# Shaping a nanobody against a RelE toxin

The binder covers a largely helical surface of RelE, an addiction module toxin from unclassified Candidatus Omnitrophota. The patch runs from acidic side chains across hydrophobic ones to a lysine, with a loop and strand alongside.

Target sequence: MLNYYENFLVYKGAHYAVYFHAETKDSSIVNEYFERCDDVAQASLLFLVKTMADIGHIYNENKFRIEDRQNKIYCFKPREERFFCFFFTGKKIIITSAYTKKKQKLDRHELKKAIQIRREYSS

Starting nanobody: QVQLQESGGGLVQPGGSLRLSCAASGSIEDFYLMGWYRQPPGKQREWVATILIGGKLKYADSVKGRFAISRDNAKNTVYLQMNDLKPEDTAVYYCNAFSRLRLSWGQGTQVTVSS

Modelled complex:
Amino acid sequence: MLNYYENFLVYKGAHYAVYFHAETKDSSIVNEYFERCDDVAQASLLFLVKTMADIGHIYNENKFRIEDRQNKIYCFKPREERFFCFFFTGKKIIITSAYTKKKQKLDRHELKKAIQIRREYSS
Amino acid sequence: QVQLQESGGGLVQPGGSLRLSCAASGSIEDFYLMGWYRQPPGKQREWVATILIGGKLKYADSVKGRFAISRDNAKNTVYLQMNDLKPEDTAVYYCNAFSRLRLSWGQGTQVTVSS
Repeated sequence: MLNYYENFLVYKGAHYAVYFHAETKDSSIVNEYFERCDDVAQASLLFLVKTMADIGHIYNENKFRIEDRQNKIYCFKPREERFFCFFFTGKKIIITSAYTKKKQKLDRHELKKAIQIRREYSS
Repeated sequence: QVQLQESGGGLVQPGGSLRLSCAASGSIEDFYLMGWYRQPPGKQREWVATILIGGKLKYADSVKGRFAISRDNAKNTVYLQMNDLKPEDTAVYYCNAFSRLRLSWGQGTQVTVSS
């Protein structure tokens, strides 16, 4: 695996550094998704990311929770957006992918994408 | 609440440069994004540039390569360096910020690009 995510730092705090997953050194689908979000959604994600990066936890499951225990996929939940992520080595969090939640139930196709992206980080 | 004050506007010839400043009354460590918008005469306000808390910079296509957003945390100030100015850049320029998930706007500074 190439470490393309290193070019897409979101925020580095005392506990974690948070990155967007990237497909190339110059492109990240989830970063492009984030850039298309409105200002409120962007600020809301950045609030959750900064909290996790600086403090190391978010207890409110309406804002952050585990979504797949087998593959250890978590989700930041800013407003109506869902940003999947996982904890990577070296105190890093990789945001894999995102979608806008339109139904009450978690979108399983989107979760599968996150799991597949995490598998690229396996050694 | 965070108060924002723009400065640095003025009259400039095409091809010239200006640097806008946006001074915040509170610590910019409390904001998650800060940006510049502009309202050309008789048109709706449009987005120009944003700087995110992590340092990432974003630009509208119409200003890429000509404008640069930056910040000085010690002065609680965000800047917009505007180069190669064109008549279509004529507008009132506003800064904004999300602090504690609240949106704040400045009062605006006029930029006029004219022969």

Residues are numbered sequentially along each chain, not by an antibody scheme. All structures and binding effects here are model predictions, not experimental findings. Each step mutates the best design so far and is compared with it.

## The hydrophobic helix face

Step 1 makes Y32L in CDR1, where the tyrosine rests against target L46, F47 and K50. The mutation is predicted to be advantageous and is kept. Leucine retains L46 and F47 and trades K50 for A43, so a compact aliphatic side chain probably suits this nonpolar patch.

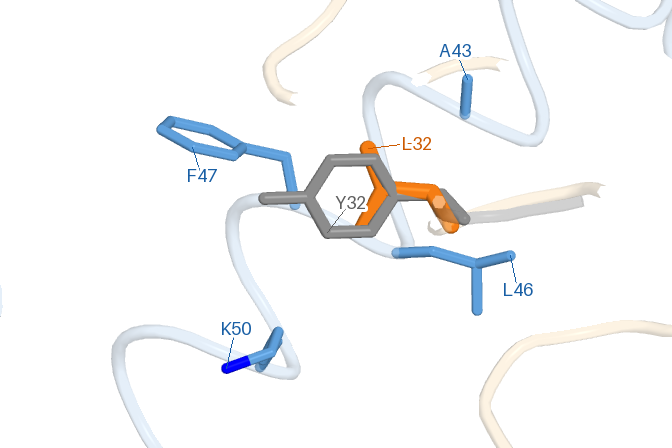
Y32L beside target A43, L46, F47 and K50, with the old side chain gray, the new one orange and the target blue. These views use one predicted model apiece and draw its polar contacts as dashes; a bond that most other predictions lack is treated as absent in the text.

Step 2 tries F98L in CDR3, replacing a ring that covers target D39, V40 and A43. This design underperforms in silico and is dropped. Leucine reaches only V40, the binder shifts, and its D30 loses a salt bridge to target K50. The ring's broad face may help seat the binder.

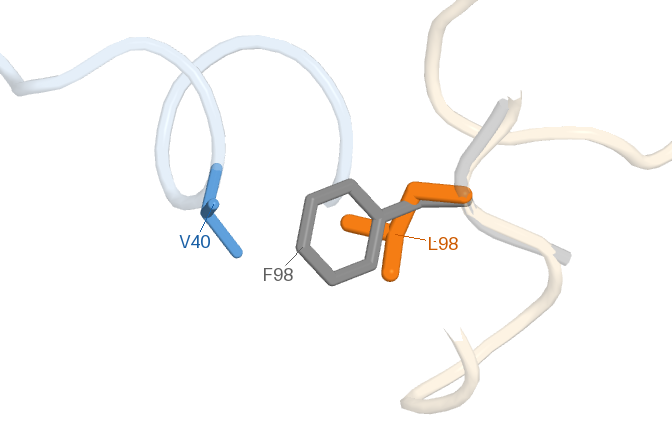
F98L near target V40, with the old binder laid onto the new pose.

Step 3 combines L33V in CDR1 with K56H in CDR2. L33 touches target D39, A43 and L46, while K56 forms a salt bridge with target E35. A much weaker binder is expected. Valine keeps only A43, and histidine offers E35 just a hydrogen bond. Lost reach, lost charge or both could be responsible.

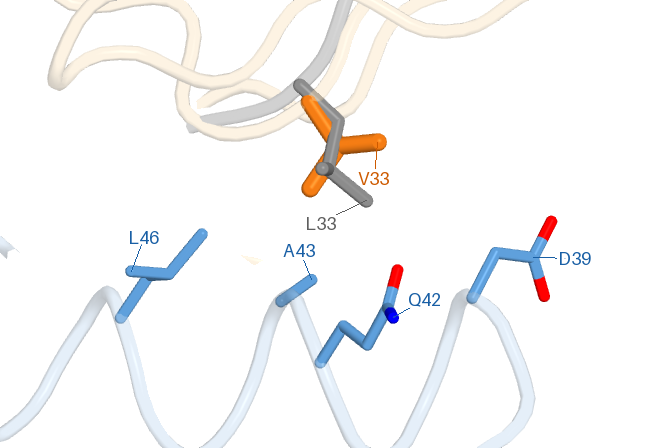
L33V with target D39, Q42, A43 and L46.

Step 4 brings L33I, F98Y and L101F. Alongside L33 and F98, CDR3's L101 lies on the same helix, against target A43, S44 and F47. The set is predicted to be tolerated, with no real gain, and is not kept. Isoleucine contacts Q42, A43 and L46, tyrosine keeps only D39, and F101 disengages. Binder R100 now meets target F47, perhaps compensating.

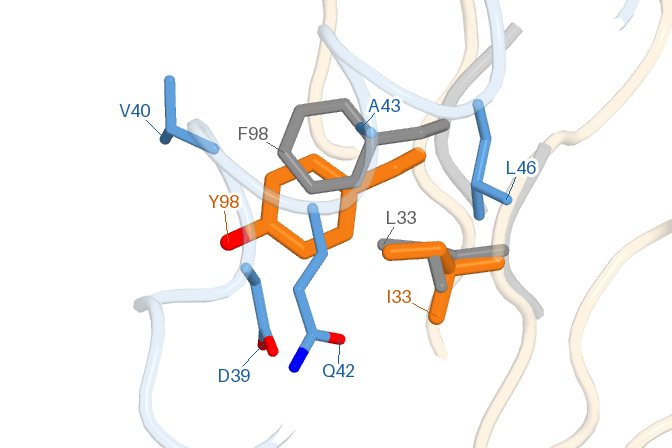
L33I and F98Y with target D39, V40, Q42, A43 and L46.

## CDR2 and the flanks of the patch

Step 5 pairs K58E, at a lysine that grazes target E35 and Q42, with L101I, at the leucine on target A43, S44 and F47. It underperforms badly in silico. The binder docks differently, with E58 against target F47 and I101 making no stable contact. Repulsion from target E35 may disfavor the original arrangement.

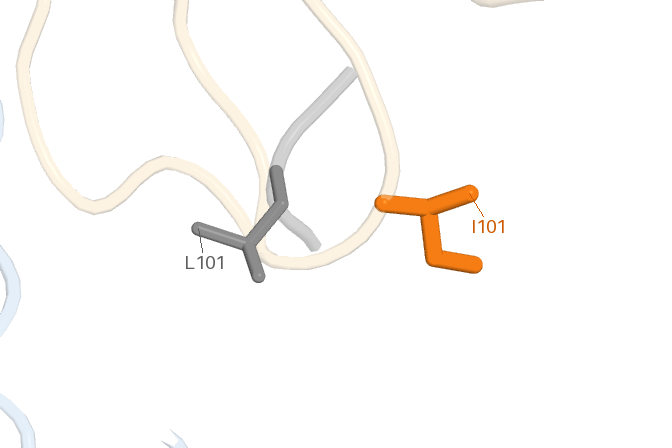
L101I, with the old binder laid onto the new pose and no target residue close enough to draw.

Step 6 makes I53V and K56R. I53 sits against target Y11, L46 and K50, and K56 pairs with target E35. The result is expected to be a stronger binder and becomes the best design so far. Valine preserves its neighbors. Arginine keeps the salt bridge and adds hydrogen bonds to target N31 and the L9 backbone. Its branched, donor-rich tip plausibly helps, though neither mutation is tested alone.

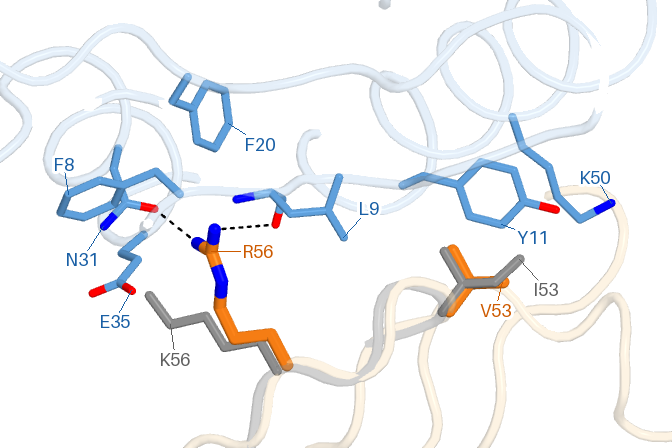
K56R and I53V amid target F8, L9, Y11, N31, E35 and K50.

Step 7 introduces G54R, R56L and L101Y. G54 skims target V10 and Y11, R56 holds its polar network, and L101 touches target A43 and F47. The combination is predicted to be severely damaging. In a different binding arrangement, R54 pairs with target D39, L56 meets V40 and Y101 hydrogen-bonds to E35. Leucine cannot reproduce arginine's bonds, one possible cause.

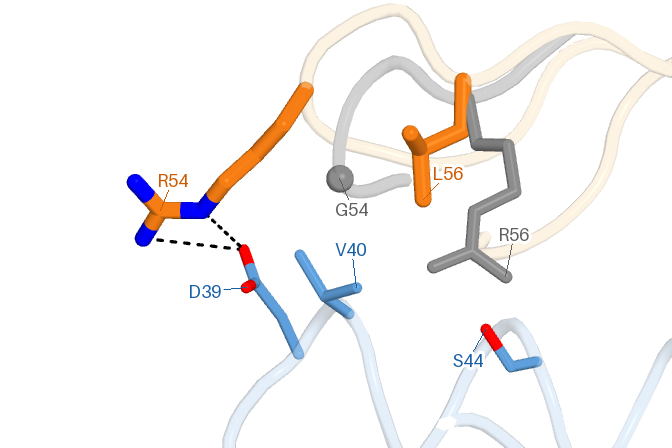
R56L and G54R near target D39, V40 and S44, with the old binder laid onto the new pose.

Step 8 applies D30N and R56S to the binder residues that form salt bridges with target K50 and E35, respectively. Expected binding is far weaker. N30 only brushes K50, S56 only brushes L9, the binder shifts, and framework Y37 loses its hydrogen bond to target D39. Removing charges on both flanks probably loosens the fit.

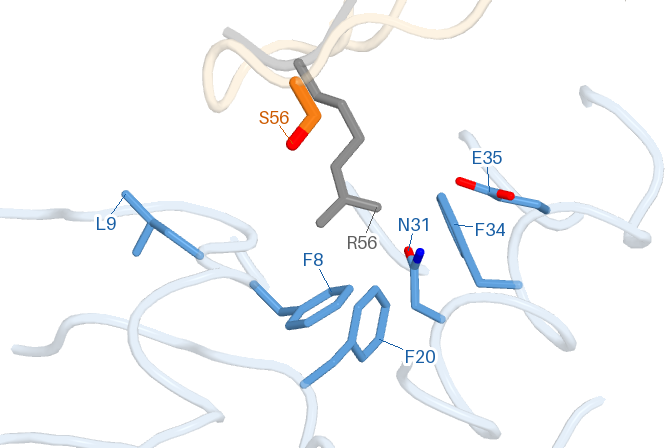
R56S with target F8, L9, N31, F34 and E35.

## The central helix and its neighbors

Step 9 makes L33E alone, at a leucine contacting target D39 and A43. The predicted damage is large, and no reliable complex emerges. A carboxylate here would probably be partly buried next to acidic D39.

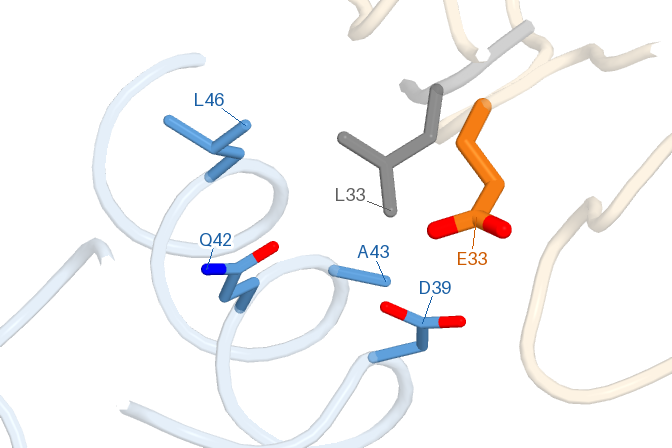
L33E with target D39, Q42, A43 and L46.

Step 10 couples L32F with R56N. L32 nestles against target A43, L46 and F47, while R56 bonds to target L9, N31 and E35. The pair underperforms heavily in silico. The binder cannot be placed with confidence, so contacts offer no explanation, although asparagine lacks arginine's reach and charge.

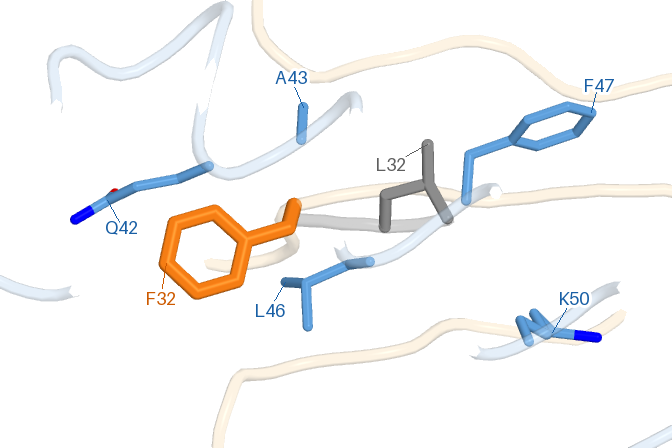
L32F with target Q42, A43, L46, F47 and K50.

Step 11 tests G54S, at the edge of target V10 and Y11, with F98P, over target D39, V40 and A43. This design is expected to be a much weaker binder, and its placement is uncertain. Proline removes the aromatic face and constrains the backbone, but serine may also contribute.

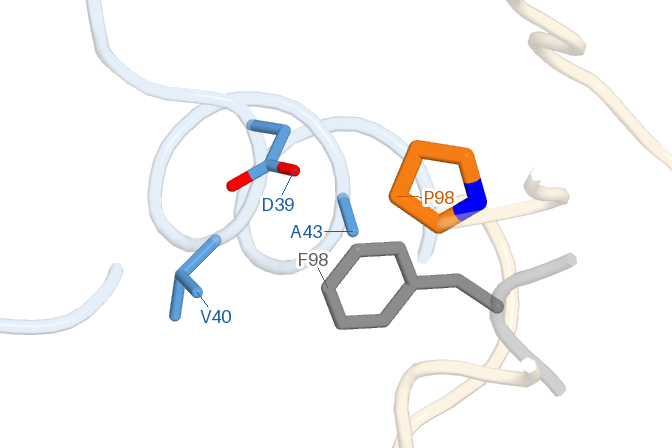
F98P with target D39, V40 and A43.

Step 12 joins L33T, L52I and F98Y. L33 touches target D39 and A43, CDR2's L52 touches F34 and L46, and F98 covers D39, V40 and A43. Together they are predicted to be very damaging. Tyrosine preserves the ring's contacts, but threonine merely grazes L46 and isoleucine loses F34. Thinner packing at 33 and 52 is the likelier cause.

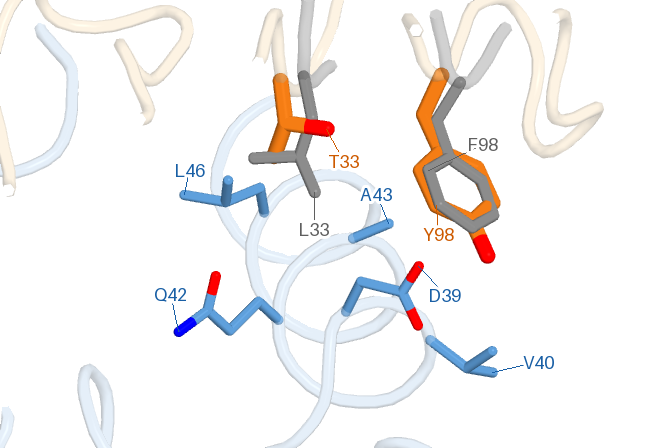
F98Y and L33T with target D39, V40, Q42, A43 and L46.

Step 13 makes L52Y, F98H and R100P. L52 and F98 have the contacts just described, while R100 has no lasting partner. The design outperforms in silico, and all three mutations are carried forward. Tyrosine retains target F34 and L46 and adds a hydrogen bond to Q42. Histidine covers the same residues as phenylalanine, and proline meets target F47. Binder R56 gives up its E35 salt bridge and moves to target F8 and the N7 backbone. Broader coverage may explain the shared gain.

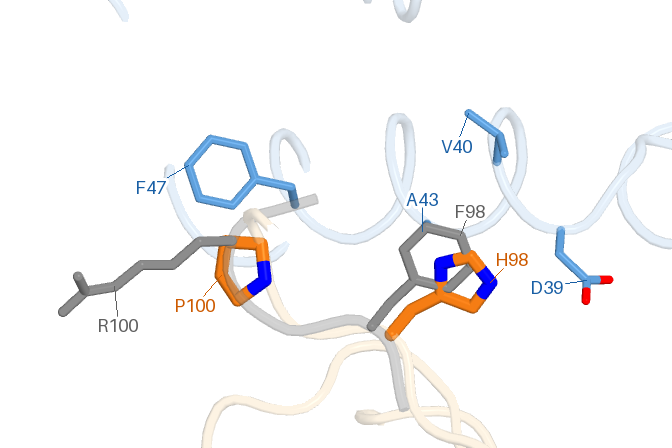
F98H and R100P with target D39, V40, A43 and F47.

Step 14 combines L32A, on target A43, L46 and F47, with G54S, beside target V10 and Y11. Far weaker binding is expected, and the model finds no dependable arrangement. Alanine could leave a hydrophobic gap, but G54S, also present in step 11, is equally suspect.

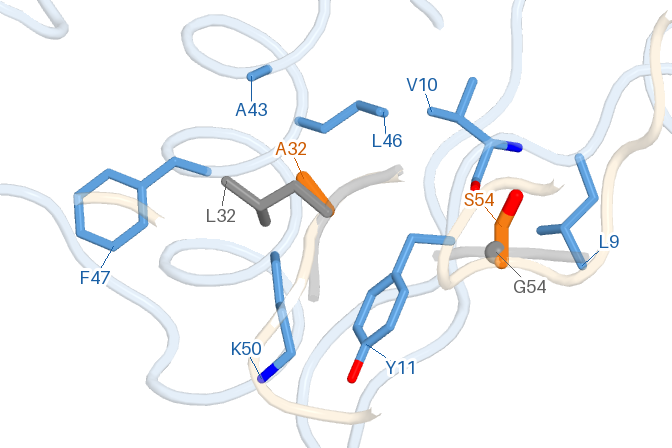
L32A and G54S near target V10, Y11, A43, L46 and F47, with the variant laid onto the earlier pose.

## The edges of the interface

Step 15 changes only the glycine skimming target V10 and Y11, making G54E. The mutation is predicted to be damaging. Glutamate makes only marginal contact with L9 and V10. Binder N96 and H98 gain hydrogen bonds to target D39, but D30 loses its K50 salt bridge and R56 its N7 bond. A side chain here may disturb the CDR2 turn.

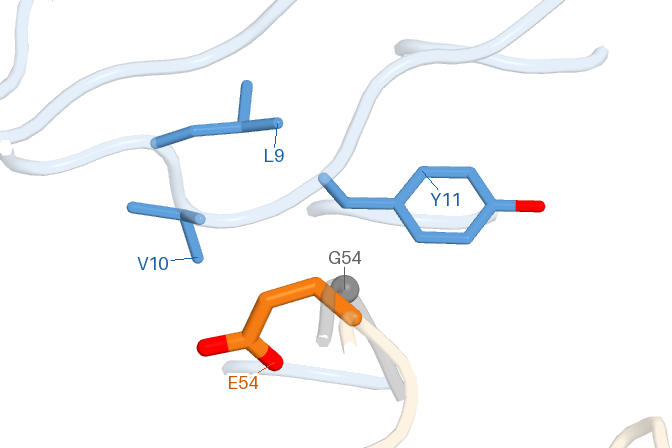
G54E beside target L9, V10 and Y11.

Step 16 pairs L57T with K58N. L57 has no consistent target partner, whereas K58 now holds target E35 through a salt bridge and a backbone hydrogen bond. The variant underperforms sharply in silico. With no trustworthy complex, the cause cannot be read from contacts.

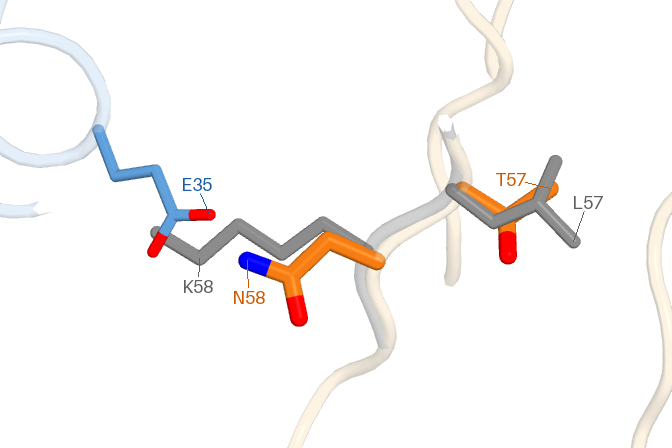
K58N and L57T near target E35, with the variant laid onto the earlier pose.

Step 17 again replaces that E35-bound lysine through K58N, now with S99E at a CDR3 position lacking stable target contact. This pair is predicted to be advantageous and is kept. N58 still touches E35, E99 finds no steady partner, and binder H98 gains a hydrogen bond to target D39. The contacts do not clearly explain the gain. They do suggest that K58's salt bridge is dispensable, which casts suspicion on L57T in step 16.

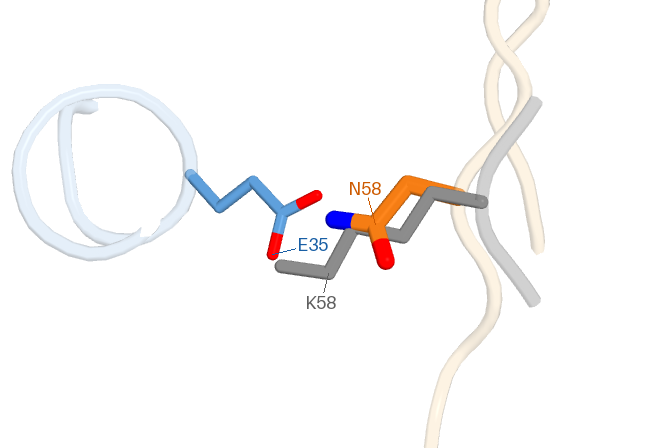
K58N beside target E35.

## What this surface asks of a binder

The best design overall carries Y32L, L52Y, I53V, K56R, K58N, F98H, S99E and R100P. It is expected to be a far stronger binder than the start, with a confidently modelled interface.

Final nanobody: QVQLQESGGGLVQPGGSLRLSCAASGSIEDFLLMGWYRQPPGKQREWVATIYVGGRLNYADSVKGRFAISRDNAKNTVYLQMNDLKPEDTAVYYCNAHEPLRLSWGQGTQVTVSS

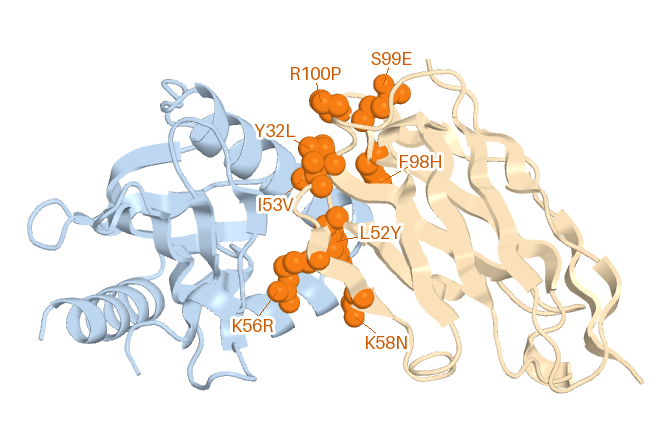
The final complex, with the target pale blue, the binder pale orange and side chains that differ from the start as orange spheres.

The predictions favor a hydrophobic center: leucines at binder 32 and 33 over target A43 and its neighbors, V53 against target Y11 and K50, and P100 against F47. Rings suit binder 52 and 98, with tyrosine bonding to target Q42 and histidine to D39, which binder Y37 and N96 also engage. On the flanks, they favor acidic D30 opposite target K50 and a long, hydrogen-bonding arginine at 56. Position 58 can be neutral.

The predictions argue against glutamate at binder 33, leucine at 98 and replacing G54. Less certainly, because these mutations come with others, they discourage small side chains at 32 and 33, shorter residues at 56, threonine at 57, an acid at 58 and proline at 98.